# Minibinder mutations at the surface of a Chlamydia BamD-like protein

The target was the outer membrane lipoprotein BamD-like domain-containing protein from Chlamydia.

Target sequence: MRVILRALCLFLLLPCGCYARVPTFEPFLGSMAPKKYTPKYSPELYFEKGDHYFQAKKFKQALLCFGMITHHFPEHALRPKAQFLTGICYLEMGHPDLADKALTQYQELSDTEYSEQLFSIKYSIAQSFANGKRKNIVALEGFPKLLKADTDALRIFDEIVTASSDVDLKADALYSKGALLFAQKEYSEAIKTLKKVSLQFPSHSLSPKAFSLIAKIYCLQALQEPYNEQYLQDARANAAALRKQHPNHPSNSEVANYIHRMCEAYASCLYSTGRFYEKKRKASSAKMYYSIALESFPETSYVAKCNKRLERLSKQIS

Starting binder: MVEKVREWLEGDLSEDDMNTIYFLERWLINKIKIMERSGEDTSEAERALDLAALRYAEVRRRKQ

Predicted structure:
């Protein structure tokens, strides 16, 4: 091994017309992966070189230095810090899948130095997986990586909920899991997950937001199936729970609006059914559905319409 | 398929079946509209629809 002389003595020996000291690093590994090299330096020197590159935002070069430590000196005291910084390098380079793998390996070392930061960083990785699906769907049509990214995001959110000691991060992860399940149209599982936010973190600011998202899901289901009144019953139970837990929160108005939209959809469907029977000259059936809309959904825009139709039908019978 | 719907509507129905009866009504209404556009005979589907409305009214009356 040959070290280019960078001695301070050289600076001290050039008192006039001196140029600035020019530190020169040998190329670390050329183009080869760390595991293919015999180490030239101590783990301490690799870490020093890696940290220098890391601070200079040369993450590829830093990664190679830290890789020499993690691959060739796995029992060294610097291994856990090198492993953690490997994860950060991958994240900064836009490789969240490799960052997750590296940070999971860090967790396996049972090190505590970065334990508070670990789950916050893993949360950012999970959000990158979830957002990456939405951002790149058109460009990556049919690409299995997008499906794996959602699976990885859900796994990480579960890890945070189970293992983190940060209550705010646990609430964030659990809510984000519910929102991701909703985006996947897994409505039953989304509702179950979001209910846990309100149950486990009732004082957290995400609790009323979880109630609102649950109400949105019931509303979407009712718009697709305006014959299934169970969604309305469930939405009303959710609204009652929100009023009890957060009586003055603005989410109460939002949830009430979702319920109103559901009632409009059910009344619209009943009115349309009545109109069909009327066009088929089946006045008795038509009257029944108009009456159901009036009785069950009296606060909808269909009240006036149904009353008008019922009045006309009463003149035909008489 | 309309025959299977009519057979089900002739069975023993309760208040728990109200949503299913109404779903079948909406299904029959849509089927009748499609058959009318194609010029097909709608008599069987319209008879099933009449039965559905009758059964819905019976079950709803018991609920109230």
């Amino acid at each position: 091994m040959r070290v280019i002389l960078r001695a301070l003595c050289l600076f001290l020996l050039l008192p006039c017309g001196c140029y600035a000291r020019v530190p020169t690093f040998e190329p670390f590994l050329g183009s080869m992966a760390p595991k293919k090299y015999t180490p030239k330096y101590s783990p301490e020197l690799y870490f020093e070189k890696g940290d220098h590159y890391f601070q200079a935002k040369k993450f590829k070069q830093a990664l190679l230095c830290f890789g020499m430590i993690t691959h060739h000196f796995p029992e060294h005291a610097l291994r856990p810090k090198a492993q953690f910084l490997t994860g950060i390098c991958y994240l900064e380079m836009g490789h969240p899948d490799l960052a997750d793998k590296a940070l999971t390996q860090y967790q396996e070392l049972s090190d505590t130095e970065y334990s508070e930061q670990l789950f916050s960083i893993k949360y950012s990785i999970a959000q990158s997986f979830a957002n990456g699906k939405r951002k790149n769907i058109v460009a990556l049509e049919g690409f299995p990586k997008l499906l794996k990214a959602d699976t990885d995001a859900l796994r990480i959110f579960d890890e945070i909920v189970t293992a983190s000691s940060d209550v705010d991060l646990k609430a964030d992860a659990l809510y984000s899991k519910g929102a991701l399940l909703f985006a996947q149209k897994e409505y039953s599982e989304a509702i179950k997950t979001l209910k846990k936010v309100s149950l486990q973190f009732p004082s957290h600011s995400l609790s009323p937001k979880a109630f609102s998202l649950i109400a949105k899901i019931y509303c979407l289901q009712a718009l697709q199936e305006p014959y299934n009144e169970q969604y309305l019953q469930d939405a009303r139970a959710n609204a009652a729970a929100l009023r009890k837990q957060h009586p003055n929160h603005p989410s109460n108005s939002e949830v009430a609006n979702y319920i109103h939209r559901m009632c409009e959809a059910y009344a619209s469907c009943l009115y349309s059914t009545g109109r069909f029977y009327e066009k088929k000259r089946k006045a008795s059936s038509a009257k029944m559905y108009y009456s159901i809309a009036l009785e069950s959904f009296p606060e909808t825009s269909y009240v006036a319409k149904c009353n008008k139709r019922l009045e006309r039908l009463s003149k035909q019978i008489s | 398929m309309v025959e299977k719907v009519r057979e089900w509507l002739e069975g023993d129905l309760s208040e728990d079946d109200m949503n299913t009866i109404y779903f079948l009504e909406r299904w029959l209404i849509n089927k009748i509209k499609i058959m009318e556009r194609s010029g097909e005979d709608t008599s069987e589907a319209e008879r099933a629809l009449d039965l559905a409305a009758l059964r819905y009214a019976e079950v709803r009356r018991r609920k109230q």

All structures and binding effects described here come from computational prediction rather than measurement.

## The binder's second helix near target Tyr227 and Thr273

Round 1 tested Arg26His in the starting binder, where Arg26 packed against target Cys269 and hydrogen-bonded to Thr273. Predicted binding was essentially unchanged, and the mutation was not kept. His26 rested on target Tyr227 instead, while binder Leu49 lost its backbone hydrogen bond to target Tyr277. The new ring contact may have offset the losses.

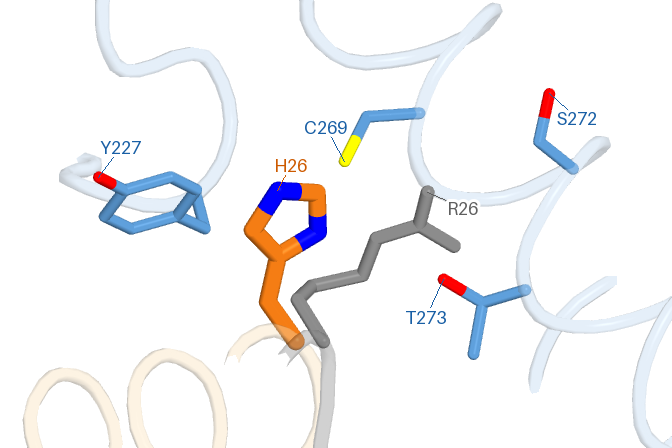
Arg26His with target Tyr227, Cys269 and Thr273, showing the old side chain in gray, the new one in orange and target residues in blue. Here and below, any dashes link polar atoms that lie close in one sampled model; a bond that most other predictions lack is treated as absent in the text.

Round 2 introduced Tyr22Lys. The tyrosine lay against target Tyr227, Cys269, Leu270, Thr273 and Tyr289, hydrogen-bonding to Thr273 and the backbone of Cys269 and Leu270. Predicted binding was stronger, and this became the working design. Lys22 packed against Tyr227, and new packing joined binder Asn19, Glu25 and Arg26 to target Asn228, Tyr277 and Tyr227, respectively, although Arg26 lost its bond to Thr273. A flexible chain in place of the ring may have let the helix settle more favorably.

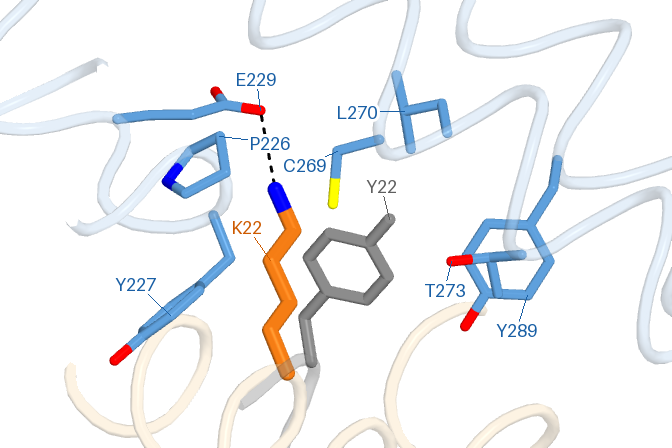
Tyr22Lys with target Tyr227, Glu229, Cys269, Leu270, Thr273 and Tyr289.

## The region around target Lys280 and Lys282

Glu36Lys, in round 3, reversed the charge of a second-helix residue that formed a salt bridge with target Lys280. Predicted binding became much weaker, and the mutation was discarded. The binder adopted a different pose, in which Lys36 had no stable contact with the target. Repulsion between the lysines was a plausible cause.

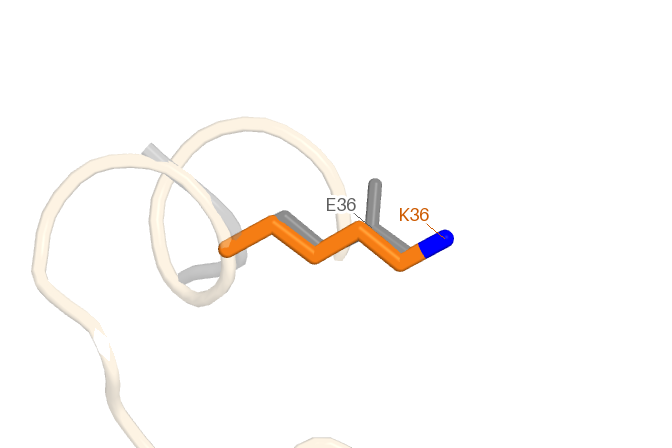
Glu36Lys with the old binder laid onto the new pose and no target residue near enough to draw.

Round 4 made Asp50Gln in the third helix, where the aspartate packed against target Lys282 and formed a salt bridge with it. The result was far weaker predicted binding, so Asp50 stayed. The pose changed again, leaving Gln50 without a lasting partner. The short acidic side chain probably helped position the binder in a way that the longer, neutral amide could not.

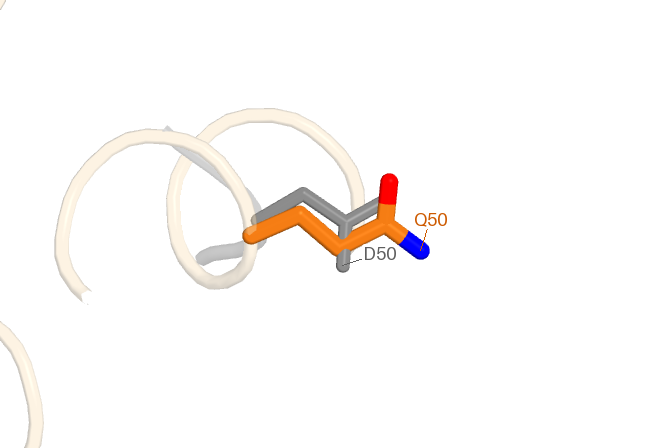
Asp50Gln with the old binder laid onto the new pose and no target residue within drawing range.

Round 5 combined Asn19Tyr and Glu46Trp. Asn19, in the second helix, packed against and hydrogen-bonded to target Asn228. Glu46, in the third, packed against target Lys280, formed salt bridges with Lys280 and Lys282, and made a backbone hydrogen bond to Lys282. Predicted binding was much weaker, and both mutations were dropped. No reliable pose emerged. Bulky aromatics may have disrupted these polar pairings, but neither mutation could be blamed individually.

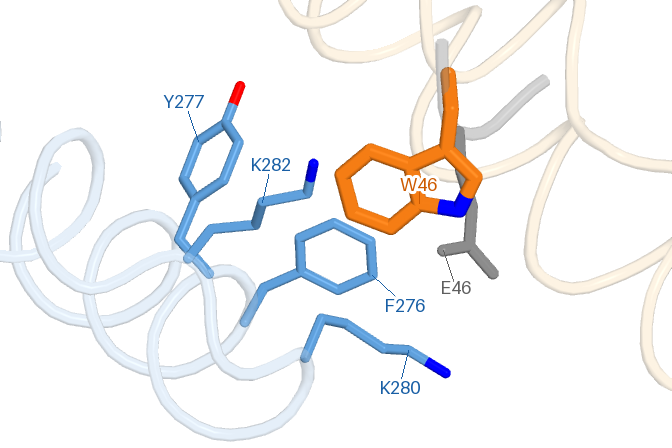
Glu46Trp with target Phe276, Tyr277, Lys280 and Lys282.

In round 6, Glu36Gln replaced the salt-bridge partner of target Lys280 with an uncharged residue of similar shape. This made predicted binding far weaker and was not retained. The binder could not be placed with confidence, so there were no contacts to show whether the missing charge or the new amide was responsible.

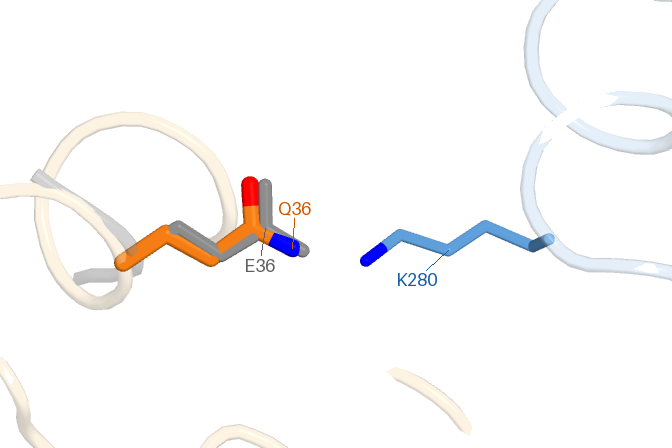
Glu36Gln laid onto the earlier design's pose, with target Lys280.

## Around target Tyr227 and Cys269, and the binder's C-terminal end

Round 7 tested Phe23Ile at a second-helix residue that packed against target Tyr227. Predicted binding was weaker, and the working design kept Phe23. Ile23 still touched Tyr227, but binder Glu25 no longer packed against target Tyr277. Isoleucine branches close to the backbone and may have shifted how the helix sat.

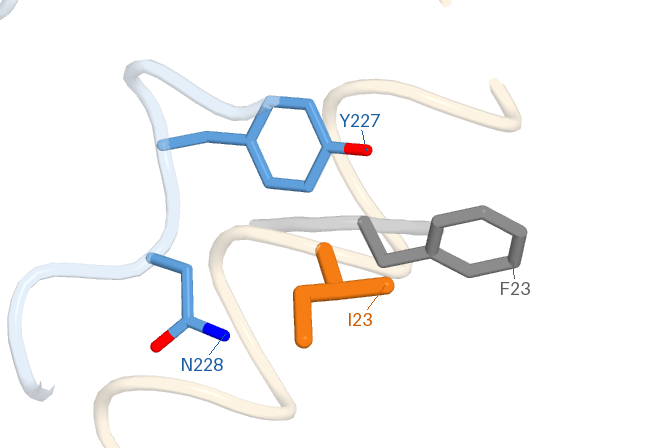
Phe23Ile with target Tyr227 and Asn228.

Round 8 paired Arg26Lys with Gln64Pro. Arg26 lay against target Tyr227 and Cys269, while the terminal Gln64 only grazed target Glu295. The pair gave weaker predicted binding and was set aside. Lys26 kept only the Cys269 contact, Pro64 had no persistent contact, and binder Lys63 gained a salt bridge to target Glu229. Losing the Tyr227 packing may have mattered, though the mutations were not tested separately.

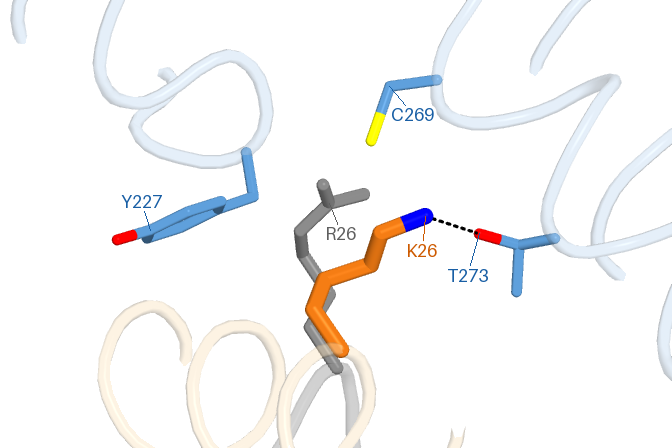
Arg26Lys with target Tyr227, Cys269 and Thr273.

Round 9 changed the same arginine, still against target Tyr227 and Cys269, with Arg26Gln. Predicted binding grew stronger, and the variant became the working design. Gln26 packed against Tyr227 and hydrogen-bonded to target Thr273, although binder Arg60 lost a hydrogen bond to target Ser296. Glutamine's length and neutral amide apparently let it pack and hydrogen-bond at once, which arginine had not done alongside Lys22.

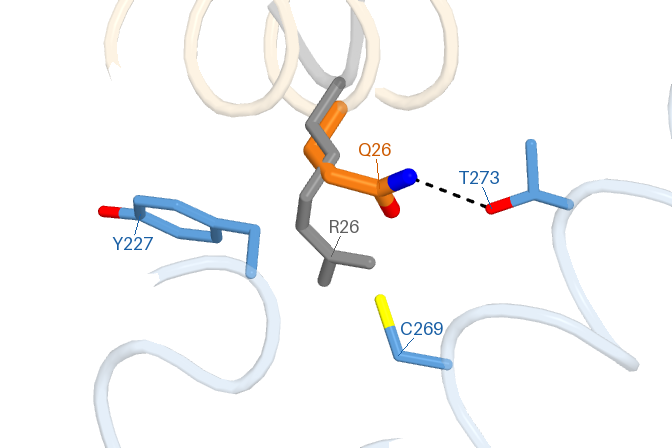
Arg26Gln with target Tyr227, Cys269 and Thr273.

Gln26Asp and Arg60Lys came together in round 10. Gln26 touched target Tyr227 and bonded to Thr273, while third-helix Arg60 packed against target Ile292 and formed a salt bridge with Glu295. Predicted binding was weaker, and neither mutation was kept. Asp26 only brushed Tyr227, Cys269 and Thr273, and Lys60 kept the packing without the salt bridge. Binder Lys22 gained a hydrogen bond to target Thr273, and binder Glu46 a salt bridge to target Lys282. The shorter reach of either replacement could have explained the decline.

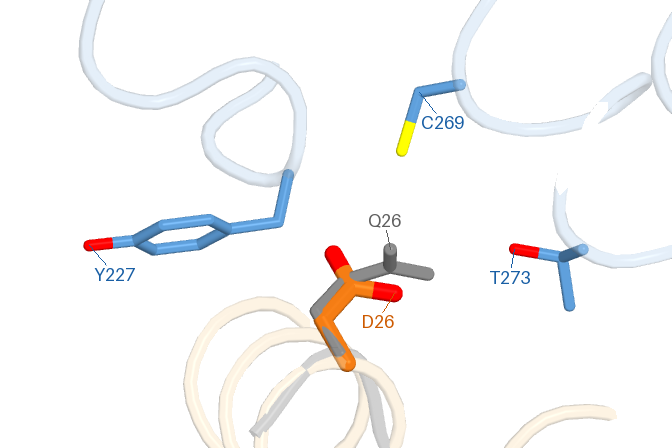
Gln26Asp with target Tyr227, Cys269 and Thr273.

## The target's aromatic surface and its edges

Round 11 made Lys33Gln at a second-helix residue lying against target Phe276. Predicted binding stayed about the same, and Lys33 was retained. Gln33 packed against the same ring, suggesting that this contact relied on the side chain's carbon atoms more than its charge.

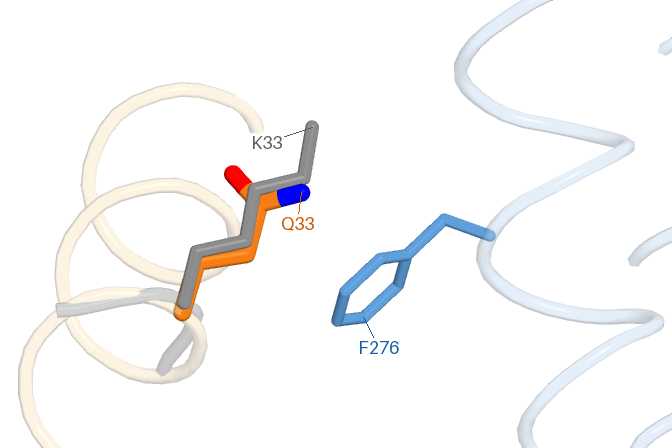
Lys33Gln with target Phe276.

Ala53Trp, in round 12, enlarged a third-helix residue that packed against target Tyr277. It led to weaker predicted binding and was discarded. Trp53 touched target Tyr277, Ser285, Met288 and Tyr289 and hydrogen-bonded to Ser285, and binder Tyr56 gained packing against Met288. However, binder Glu46 and Asp50 lost their packing against target Lys280 and Lys282, and binder Leu49 lost its backbone bond to Tyr277. The large ring probably levered that end of the helix away from the target.

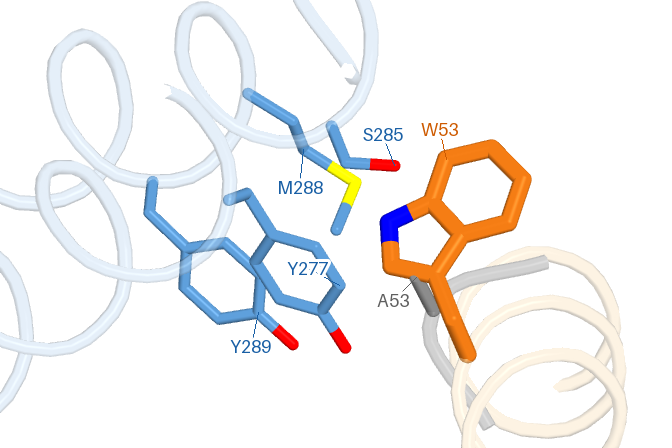
Ala53Trp with target Tyr277, Ser285, Met288 and Tyr289.

Round 13 combined Lys22Arg and Phe23Lys. Both old residues packed against target Tyr227, and in this working design Lys22 also hydrogen-bonded to its backbone and formed a salt bridge with target Glu229. Predicted binding was stronger, so both mutations were carried forward. Arg22 packed against target Tyr227 and Tyr289 without those polar bonds, and Lys23 stayed on Tyr227. Long, positively charged side chains can lie favorably across aromatic rings, which may have helped, but neither mutation's contribution was isolated.

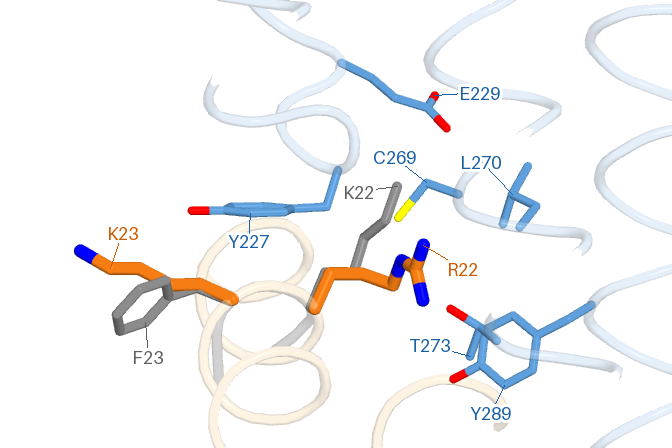
Lys22Arg and Phe23Lys with target Tyr227, Glu229, Cys269, Leu270, Thr273 and Tyr289.

Round 14 tested Glu36Ile, where the glutamate still formed its salt bridge with target Lys280. Predicted binding showed little change, and Glu36 was kept. Ile36 made only marginal contact with Lys280, so the salt bridge appeared dispensable in this design. The contacts did not explain why isoleucine was tolerated when glutamine had not been, although the binder had acquired other mutations in between.

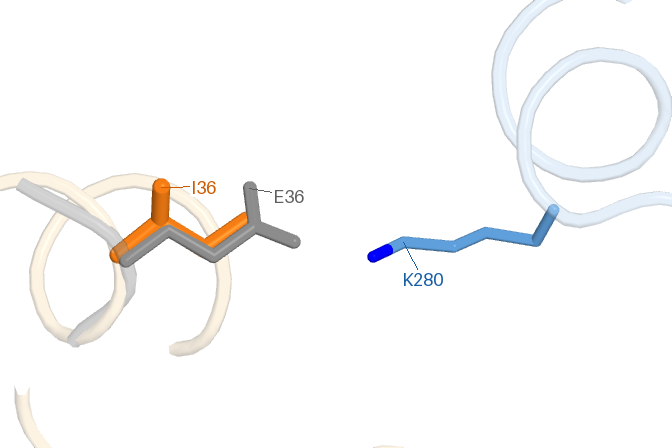
Glu36Ile with target Lys280.

## The interface as a whole

The best design came from round 13 and differed from the start by Tyr22Arg, Phe23Lys and Arg26Gln. Its interface was modelled with confidence, and its predicted binding was far stronger than the starting binder's.

Final binder: MVEKVREWLEGDLSEDDMNTIRKLEQWLINKIKIMERSGEDTSEAERALDLAALRYAEVRRRKQ

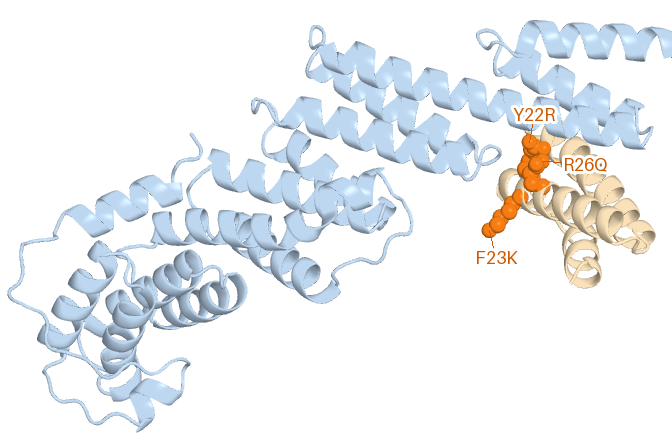
The final complex, with the target in pale blue, the binder in pale orange and side chains that differ from the start as orange spheres.

The predictions favored long, flexible side chains around target Tyr227: arginine and lysine together at binder positions 22 and 23, and glutamine at 26, where it also reached target Thr273. Tyrosine at 22 and isoleucine at 23 fared less well, as did the paired changes containing lysine or aspartate at 26.

In the modelled core, binder Ile29, Ile32, Lys33 and Leu49 covered target Phe276, with glutamine tolerated at 33. Binder Glu25 hydrogen-bonded to target Tyr277 and Tyr289, while binder Tyr56 and Ala57 packed against target Tyr289 and Met288. These core residues were untested apart from Lys33. At nearby position 53, the predictions favored small alanine over tryptophan despite the ring's wider contacts.

At the edges, the predictions favored acidic binder residues facing target Lys280 and Lys282, most clearly Asp50. Position 36 accepted glutamate or isoleucine, but lysine and glutamine there were strongly disfavored. Binder Asn19, Glu46 and Arg60, facing target Asn228, Lys280 and Glu295, were changed only in paired mutations, and on that limited evidence the predictions favored keeping their polar pairings and avoiding bulky aromatics at 19 and 46 together.